# Binder design against a Nocardia cofilin family protein

Target, a cofilin family protein from Nocardia: MDNYSALWGRAAAYLWYGRPTEYAIVELSRHKNIPKLSTVSGDYDTFRGQLPKSDCRWALCLFTDELADGGSRGKFCFVSWLPEDAPAETAVRYRFHQAEHFDSLWKAVDEGFQHVAKTVAKIAARSYDDLAYKAVLDEVNRQIES

Starting binder: LRRRLRRARRILERAERALPGGLDLRDPENRREFDEVVDDLVAVLGPTPITIRLIFAFLRRAARRR

Folding the sequences together gives this model.
Amino acid sequence: MDNYSALWGRAAAYLWYGRPTEYAIVELSRHKNIPKLSTVSGDYDTFRGQLPKSDCRWALCLFTDELADGGSRGKFCFVSWLPEDAPAETAVRYRFHQAEHFDSLWKAVDEGFQHVAKTVAKIAARSYDDLAYKAVLDEVNRQIES
Amino acid sequence: LRRRLRRARRILERAERALPGGLDLRDPENRREFDEVVDDLVAVLGPTPITIRLIFAFLRRAARRR
């Protein structure tokens, strides 16, 4: 049973139907690893600043291109935020569960957004510098085009 | 399963009346209505692939109604 596709599908919908100002952050509860979804409204730097320096999160970003015909193409990006200052045991918990959550996100995007987004990029970040906007966008473009 | 699908259909019919065209999930009222639809469908059908398909079919229809 796929318990996380509804969570990540909701996140993707918030971003697509709230673009370009919406970002999603998911936190696992300490003992039961229950995911909790929240959103950040603003620009990319506002989103990046909401990631805690000493704790882990997953996040979802959406980058859009306008097509020549007036349509829009979506580039969803899963961010694994496991900063160096986070407790090691927390980072292990997030990494242990990450594949299941990413697979759920991928399935949700495939089911609901395949007409505007073909796949989901994945980025691991250990510091805010790993999330510099241009670096993230370049890597997202590399993964989506491959 | 048939009884649950009928309930899901009623949830979606109500949601279509509650969410106006031009779907914008930055609007707090629209977000609350969307969250309610998702929660209601998950409660009736579980977090299953069928549930996800219904949510996204609904979203696509809502976005087109303008």

All structures and binding outcomes here are computational predictions, not measurements.

## 1. F56R+L59F+R60N

The F56R+L59F+R60N variant is predicted to bind far worse than the starting design. Originally, binder Phe56 fills a patch formed by target Gly9, Ala108, Glu111, Gly112 and Phe113, while Leu59 rests on target Tyr17 and Arg60 on target His115. The candidate cannot be placed reliably. Burying a charge at position 56 may be costly, but the three effects cannot be separated.

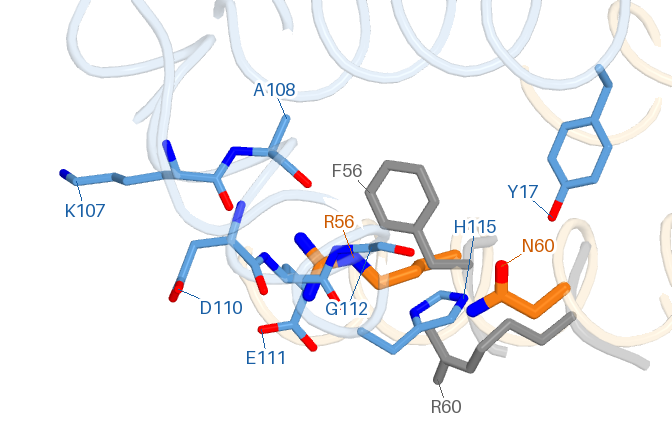
F56R and R60N laid onto the earlier pose near target Glu111, Gly112 and His115, with old side chains gray, new ones orange and target residues blue. These views use one predicted model apiece and draw its polar contacts as dashes; the text counts only contacts that most of the models share.

## 2. F34Y

Carrying F34Y, the binder is greatly impaired in predicted binding relative to the current lead, still the starting design. Binder Phe34, in helix 2, lies against target Arg10, Ala13 and Tyr14. Tyrosine leaves no dependable pose, suggesting that its added hydroxyl lacks room or a hydrogen-bond partner.

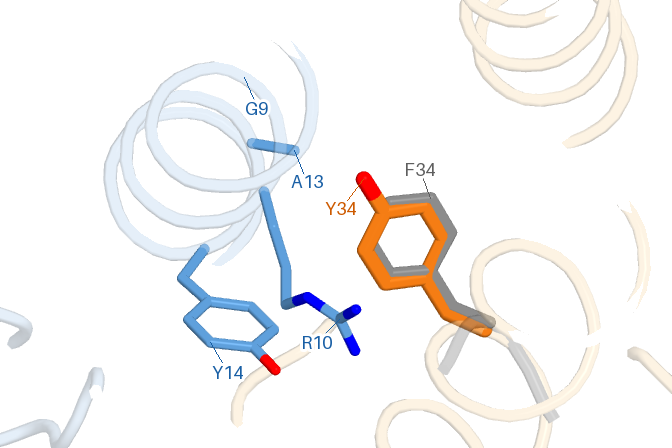
F34Y beside target Arg10, Ala13 and Tyr14.

## 3. L25V

For modelled binding, L25V is strongly detrimental. Binder Leu25, in a loop, contacts target Ala13, Tyr14 and Tyr17 and forms a backbone-to-backbone hydrogen bond with the last. With valine, placement becomes uncertain. Its shorter, beta-branched side chain may fit this hydrophobic surface poorly.

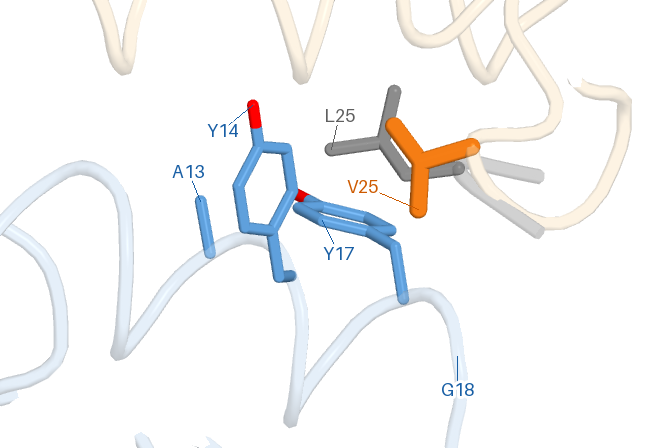
L25V beside target Ala13, Tyr14 and Tyr17.

## 4. L25K+V42G+R53Q

With L25K+V42G+R53Q, the binder is expected to bind far less avidly. Binder position 25 gains a charge, helix 2 receives a flexible glycine near target Ala6, and position 53 can no longer form its salt bridge with target Glu111. Any of these could explain why no trustworthy pose emerges.

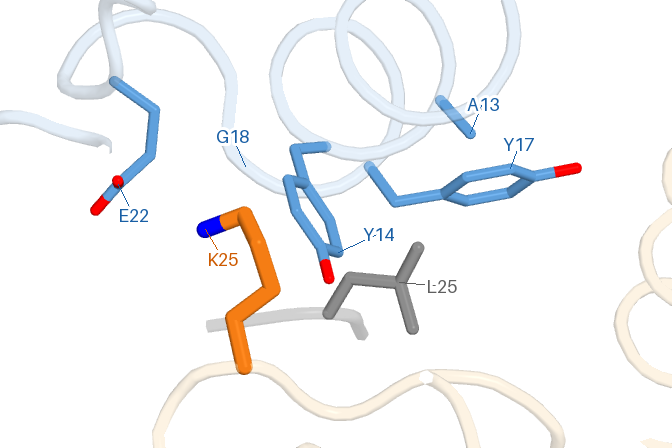
L25K near target Ala13, Tyr14, Tyr17 and Glu22.

## 5. L12I+V38Y+P49A

The L12I+V38Y+P49A variant is predicted to bind better and becomes the current lead. Binder Val38 touches only target Arg10, whereas the longer Tyr38 lies along target Ala6, Gly9 and Arg10 and hydrogen-bonds to the backbone of Ala6 and Arg10. Binder Ala49 newly meets target Glu111, and position 12 stays off the interface. Tyrosine looks the likeliest contributor, though this candidate does not isolate it.

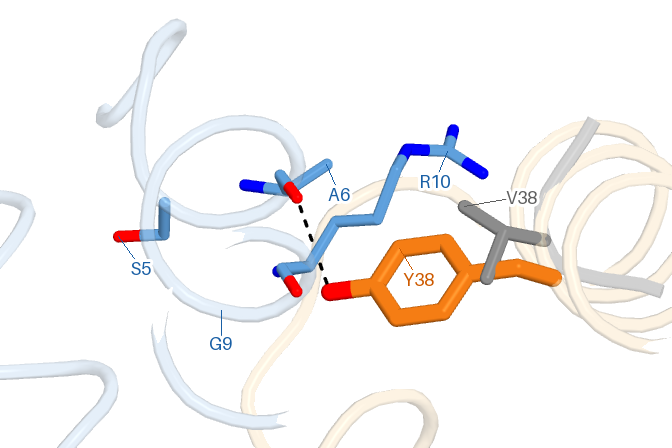
V38Y beside target Ala6, Gly9 and Arg10.

## 6. L59R

Carrying L59R, the binder is impaired in computed binding relative to the current lead. Binder Arg59, in helix 3, keeps leucine's contact with target Tyr17 but comes close to target Arg19. The pose shifts, and binder Leu25 loses its packing and backbone bond with target Tyr17. Repulsion between the arginines is a plausible cause.

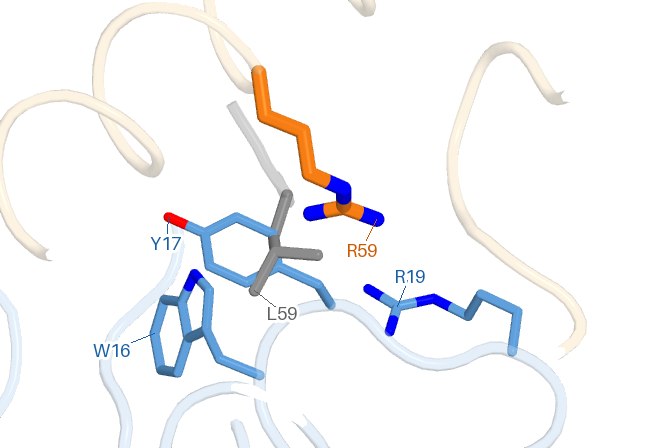
L59R near target Trp16, Tyr17 and Arg19, with the old binder laid onto the new pose.

## 7. T48P

For predicted binding, T48P is beneficial, and it joins the current lead. Binder Thr48 has no stable target contact, and Pro48 only grazes target Asp2 and Ser5. Around it, the backbones of binder Pro47 and Ala49 gain hydrogen bonds to target Ser5 and Asp2, respectively. Binder Val42 settles on target Ala6, although Tyr38 loses target Gly9. Proline's rigidity may hold the start of helix 3 in a useful shape.

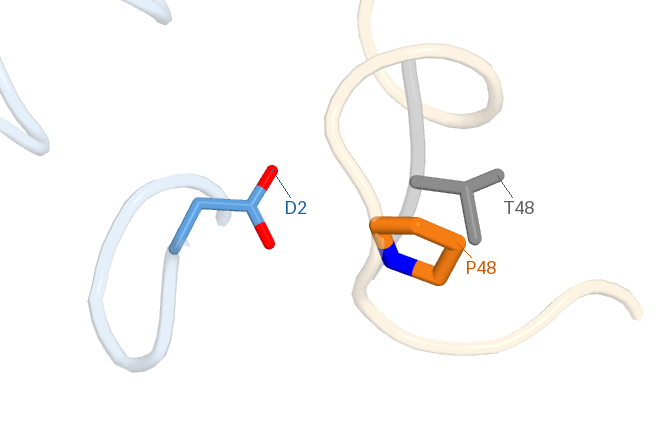
T48P beside target Asp2.

## 8. L1M

With L1M, the binder is expected to bind about as before, and the replacement is not kept. Neither side chain at the binder's N-terminus engages the target consistently.

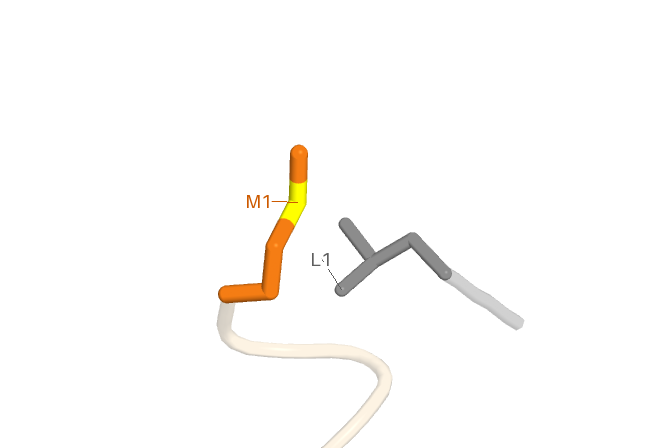
L1M, with the old binder laid onto the new pose and no target residue near enough to draw.

## 9. L23Y

The L23Y variant is predicted to bind worse. Binder Leu23 sits against target Tyr17, which the new tyrosine merely brushes, and binder Ala49 loses its bond to target Asp2. A flat, bulkier ring may fit this loop position less closely than leucine does.

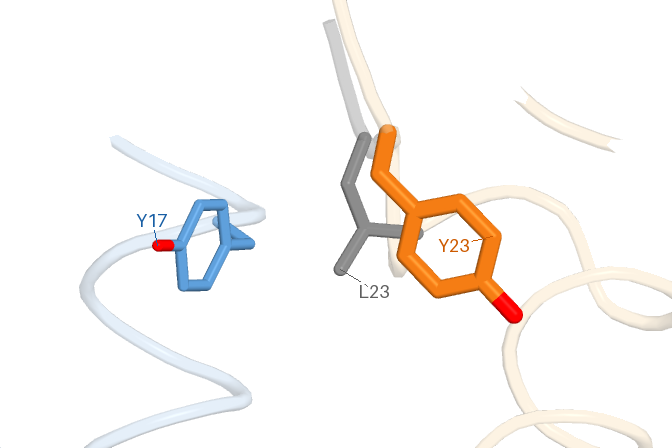
L23Y beside target Tyr17.

## 10. P48Q+I52R+R60T

Carrying P48Q+I52R+R60T, the binder falls far below the current lead in modelled binding. Binder Gln48 meets target Glu111, and position 52 trades packing on target Ser5 for glancing contact with Glu111 and His115. Binder Thr60 loses arginine's hold on target His115 and the Gly112 backbone. The pose shifts, separating binder Leu25 from target Tyr17, so changes in helix 3 appear able to disturb the loop too.

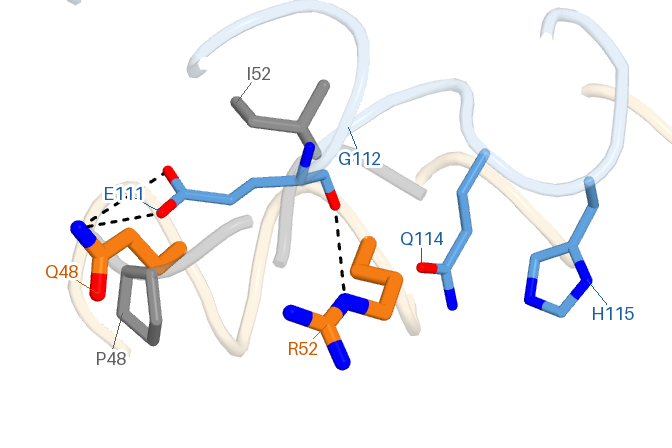
I52R and P48Q near target Glu111 and His115, with the old binder laid onto the new pose.

## 11. L25Q+R26M+R53K

For computed binding, L25Q+R26M+R53K is highly detrimental. The binder's polar Gln25 keeps none of leucine's contacts, and Met26 lies on target Tyr14 and Tyr17, whereas Arg26 meets target Gly18 and Glu22. Binder Lys53 touches target Glu111 without the former salt bridge. Losing the leucine probably matters, given the result of L25V alone.

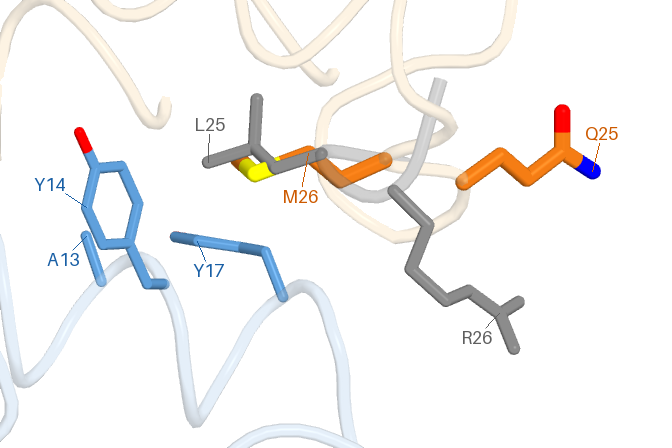
R26M and L25Q near target Ala13, Tyr14 and Tyr17, with the old binder laid onto the new pose.

## 12. I52N

With I52N, the binder is expected to bind less avidly. Binder Asn52 swaps isoleucine's packing on target Ser5 for hydrogen bonds to that residue. Meanwhile, binder Pro47 loses its own bond to target Ser5, Tyr38 its bond to target Arg10, and Val42 its contact with target Ala6. The new bonds apparently do not repay these losses.

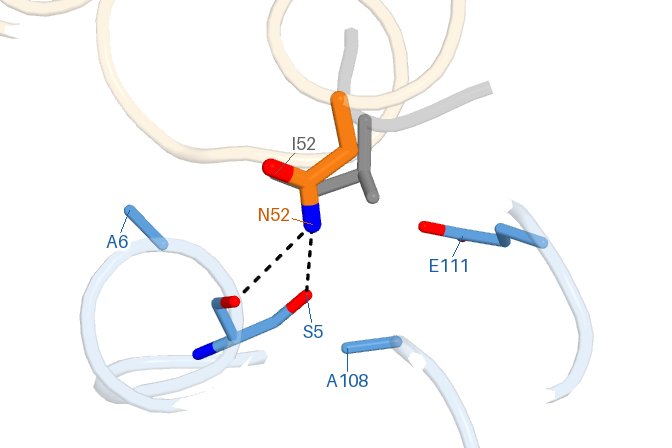
I52N near target Ser5, Ala6, Ala108 and Glu111.

## 13. F56L

The F56L variant is predicted to bind far worse. In the current lead, binder Phe56 spans target Gly9, Ala13, Gly112 and Phe113. Leucine retains only the last and adds target Tyr17. Hydrophobicity alone seems insufficient where a broad ring bridges two stretches of the target.

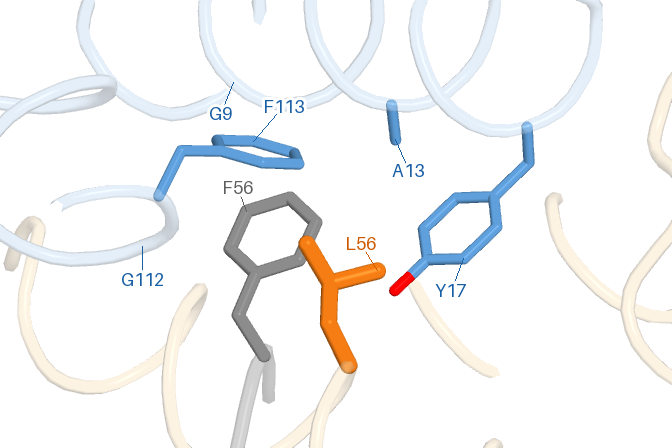
F56L among target Gly9, Ala13, Tyr17, Gly112 and Phe113.

## 14. F56A

Carrying F56A, the binder is impaired in predicted binding relative to the current lead. Binder Ala56 loses the ring's contacts and only skims target Tyr17. Binder Pro48 gains packing on target Ser5 and Ala6, while its neighbours lose their backbone bonds. The contacts do not clearly explain why alanine costs less than leucine.

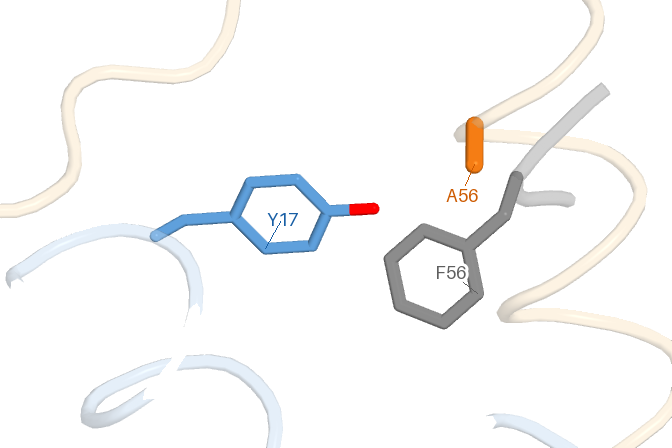
F56A near target Tyr17, with the old binder laid onto the new pose.

## 15. Y38V

For modelled binding, Y38V is detrimental. Binder Val38 still touches target Arg10 but gives up tyrosine's hydrogen bonds to the target backbone and its packing on target Ala6. This reversal isolates one replacement from candidate 5 and supports a contribution from tyrosine itself, probably through its reach and hydroxyl.

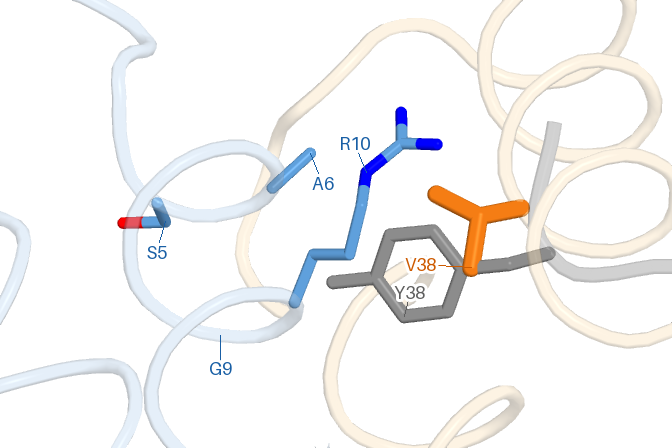
Y38V beside target Ala6, Gly9 and Arg10.

## 16. D24N+E33I+E36R

With D24N+E33I+E36R, the binder is expected to bind more avidly, and all three enter the current lead. Binder position 24 still only grazes target Tyr17, and positions 33 and 36 remain off the interface. Binder Arg26 gains hydrogen bonds to the backbone of target Gly18 and Arg19, while binder Ala49 and Arg60 lose bonds. The benefit may be indirect, through loop shape or reduced negative charge, and cannot be assigned to one replacement.

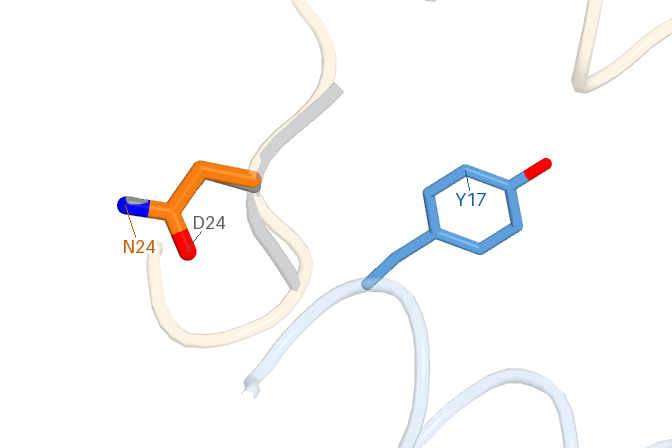
D24N beside target Tyr17.

## 17. R26H

The R26H variant is predicted to bind worse. Binder Arg26 bonds to the backbone of target Gly18 and Arg19 and lies against target Gly18 and Glu22, whereas histidine simply rests on target Arg19. It probably lacks the length and array of hydrogen-bond donors to substitute.

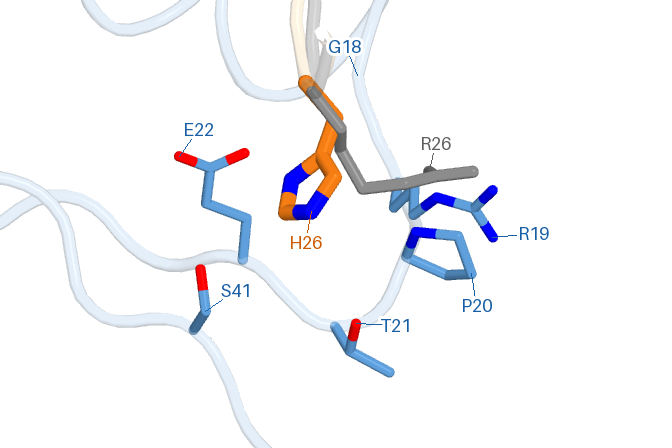
R26H near target Gly18, Arg19 and Glu22.

## 18. L59H

Carrying L59H, the binder is improved in computed binding and becomes the current lead. Binder His59 contacts target Tyr17 as leucine does. Its mostly neutral ring may suit the tyrosine while avoiding the repulsion suspected with arginine. Elsewhere, binder Arg31 gains packing on target Thr39 and Pro48 on target Ser5 and Ala6, but other contacts with target Ser5 and Ala13 disappear, so the cause is uncertain.

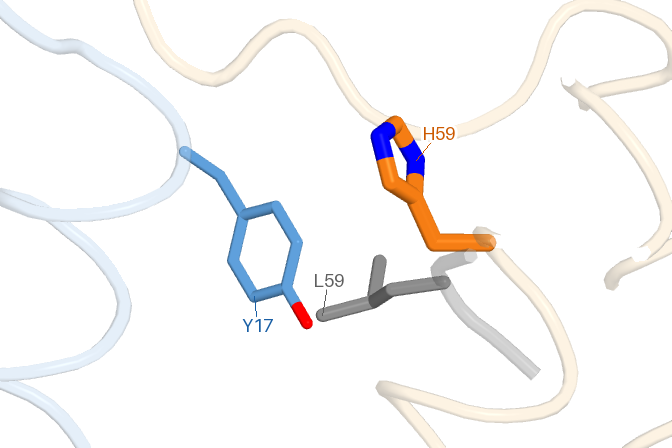
L59H beside target Tyr17, with the old binder laid onto the new pose.

## Final design

Candidate 18 is the best overall. It carries L12I+D24N+E33I+E36R+V38Y+T48P+P49A+L59H and is predicted to bind far better than the start, with a confidently modelled interface.

Final binder: LRRRLRRARRIIERAERALPGGLNLRDPENRRIFDRVYDDLVAVLGPPAITIRLIFAFHRRAARRR

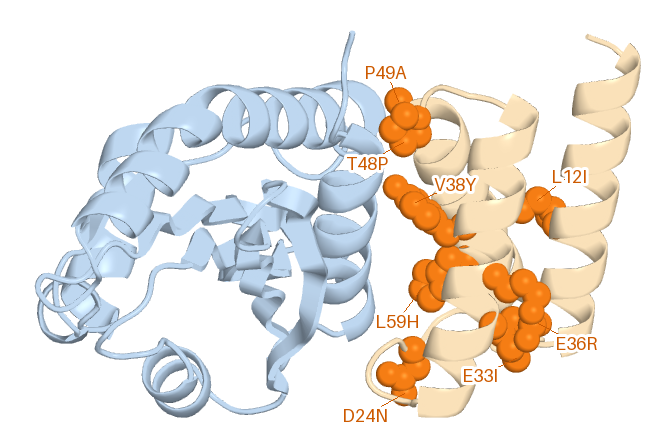
The final complex, with the target pale blue, the binder pale orange and side chains that differ from the start as orange spheres.

## What this target wants

In the binder's loop, the predictions favor Leu23 and Leu25 against target Tyr17, with Arg26 reaching the backbone of target Gly18 and Arg19.

In helix 2, they favor a plain aromatic ring, Phe34, on target Ala13 and Tyr14, and a hydrogen-bonding one, Tyr38, along target Ala6 and Arg10. Binder Arg31 pairs with target Glu22, and binder Asp35 and Asp39 with target Arg10, although no replacement tests these salt bridges.

In helix 3, they favor rigid Pro48, nonpolar Ile52, His59 beside target Tyr17, and aromatic Phe56, which ends up against target Trp16, Tyr17, Phe113 and His115.

The predictions disfavor tyrosine at binder positions 23 and 34, shorter side chains at 25, 26, 38 and 56, asparagine at 52, and arginine at 59, close to target Arg19.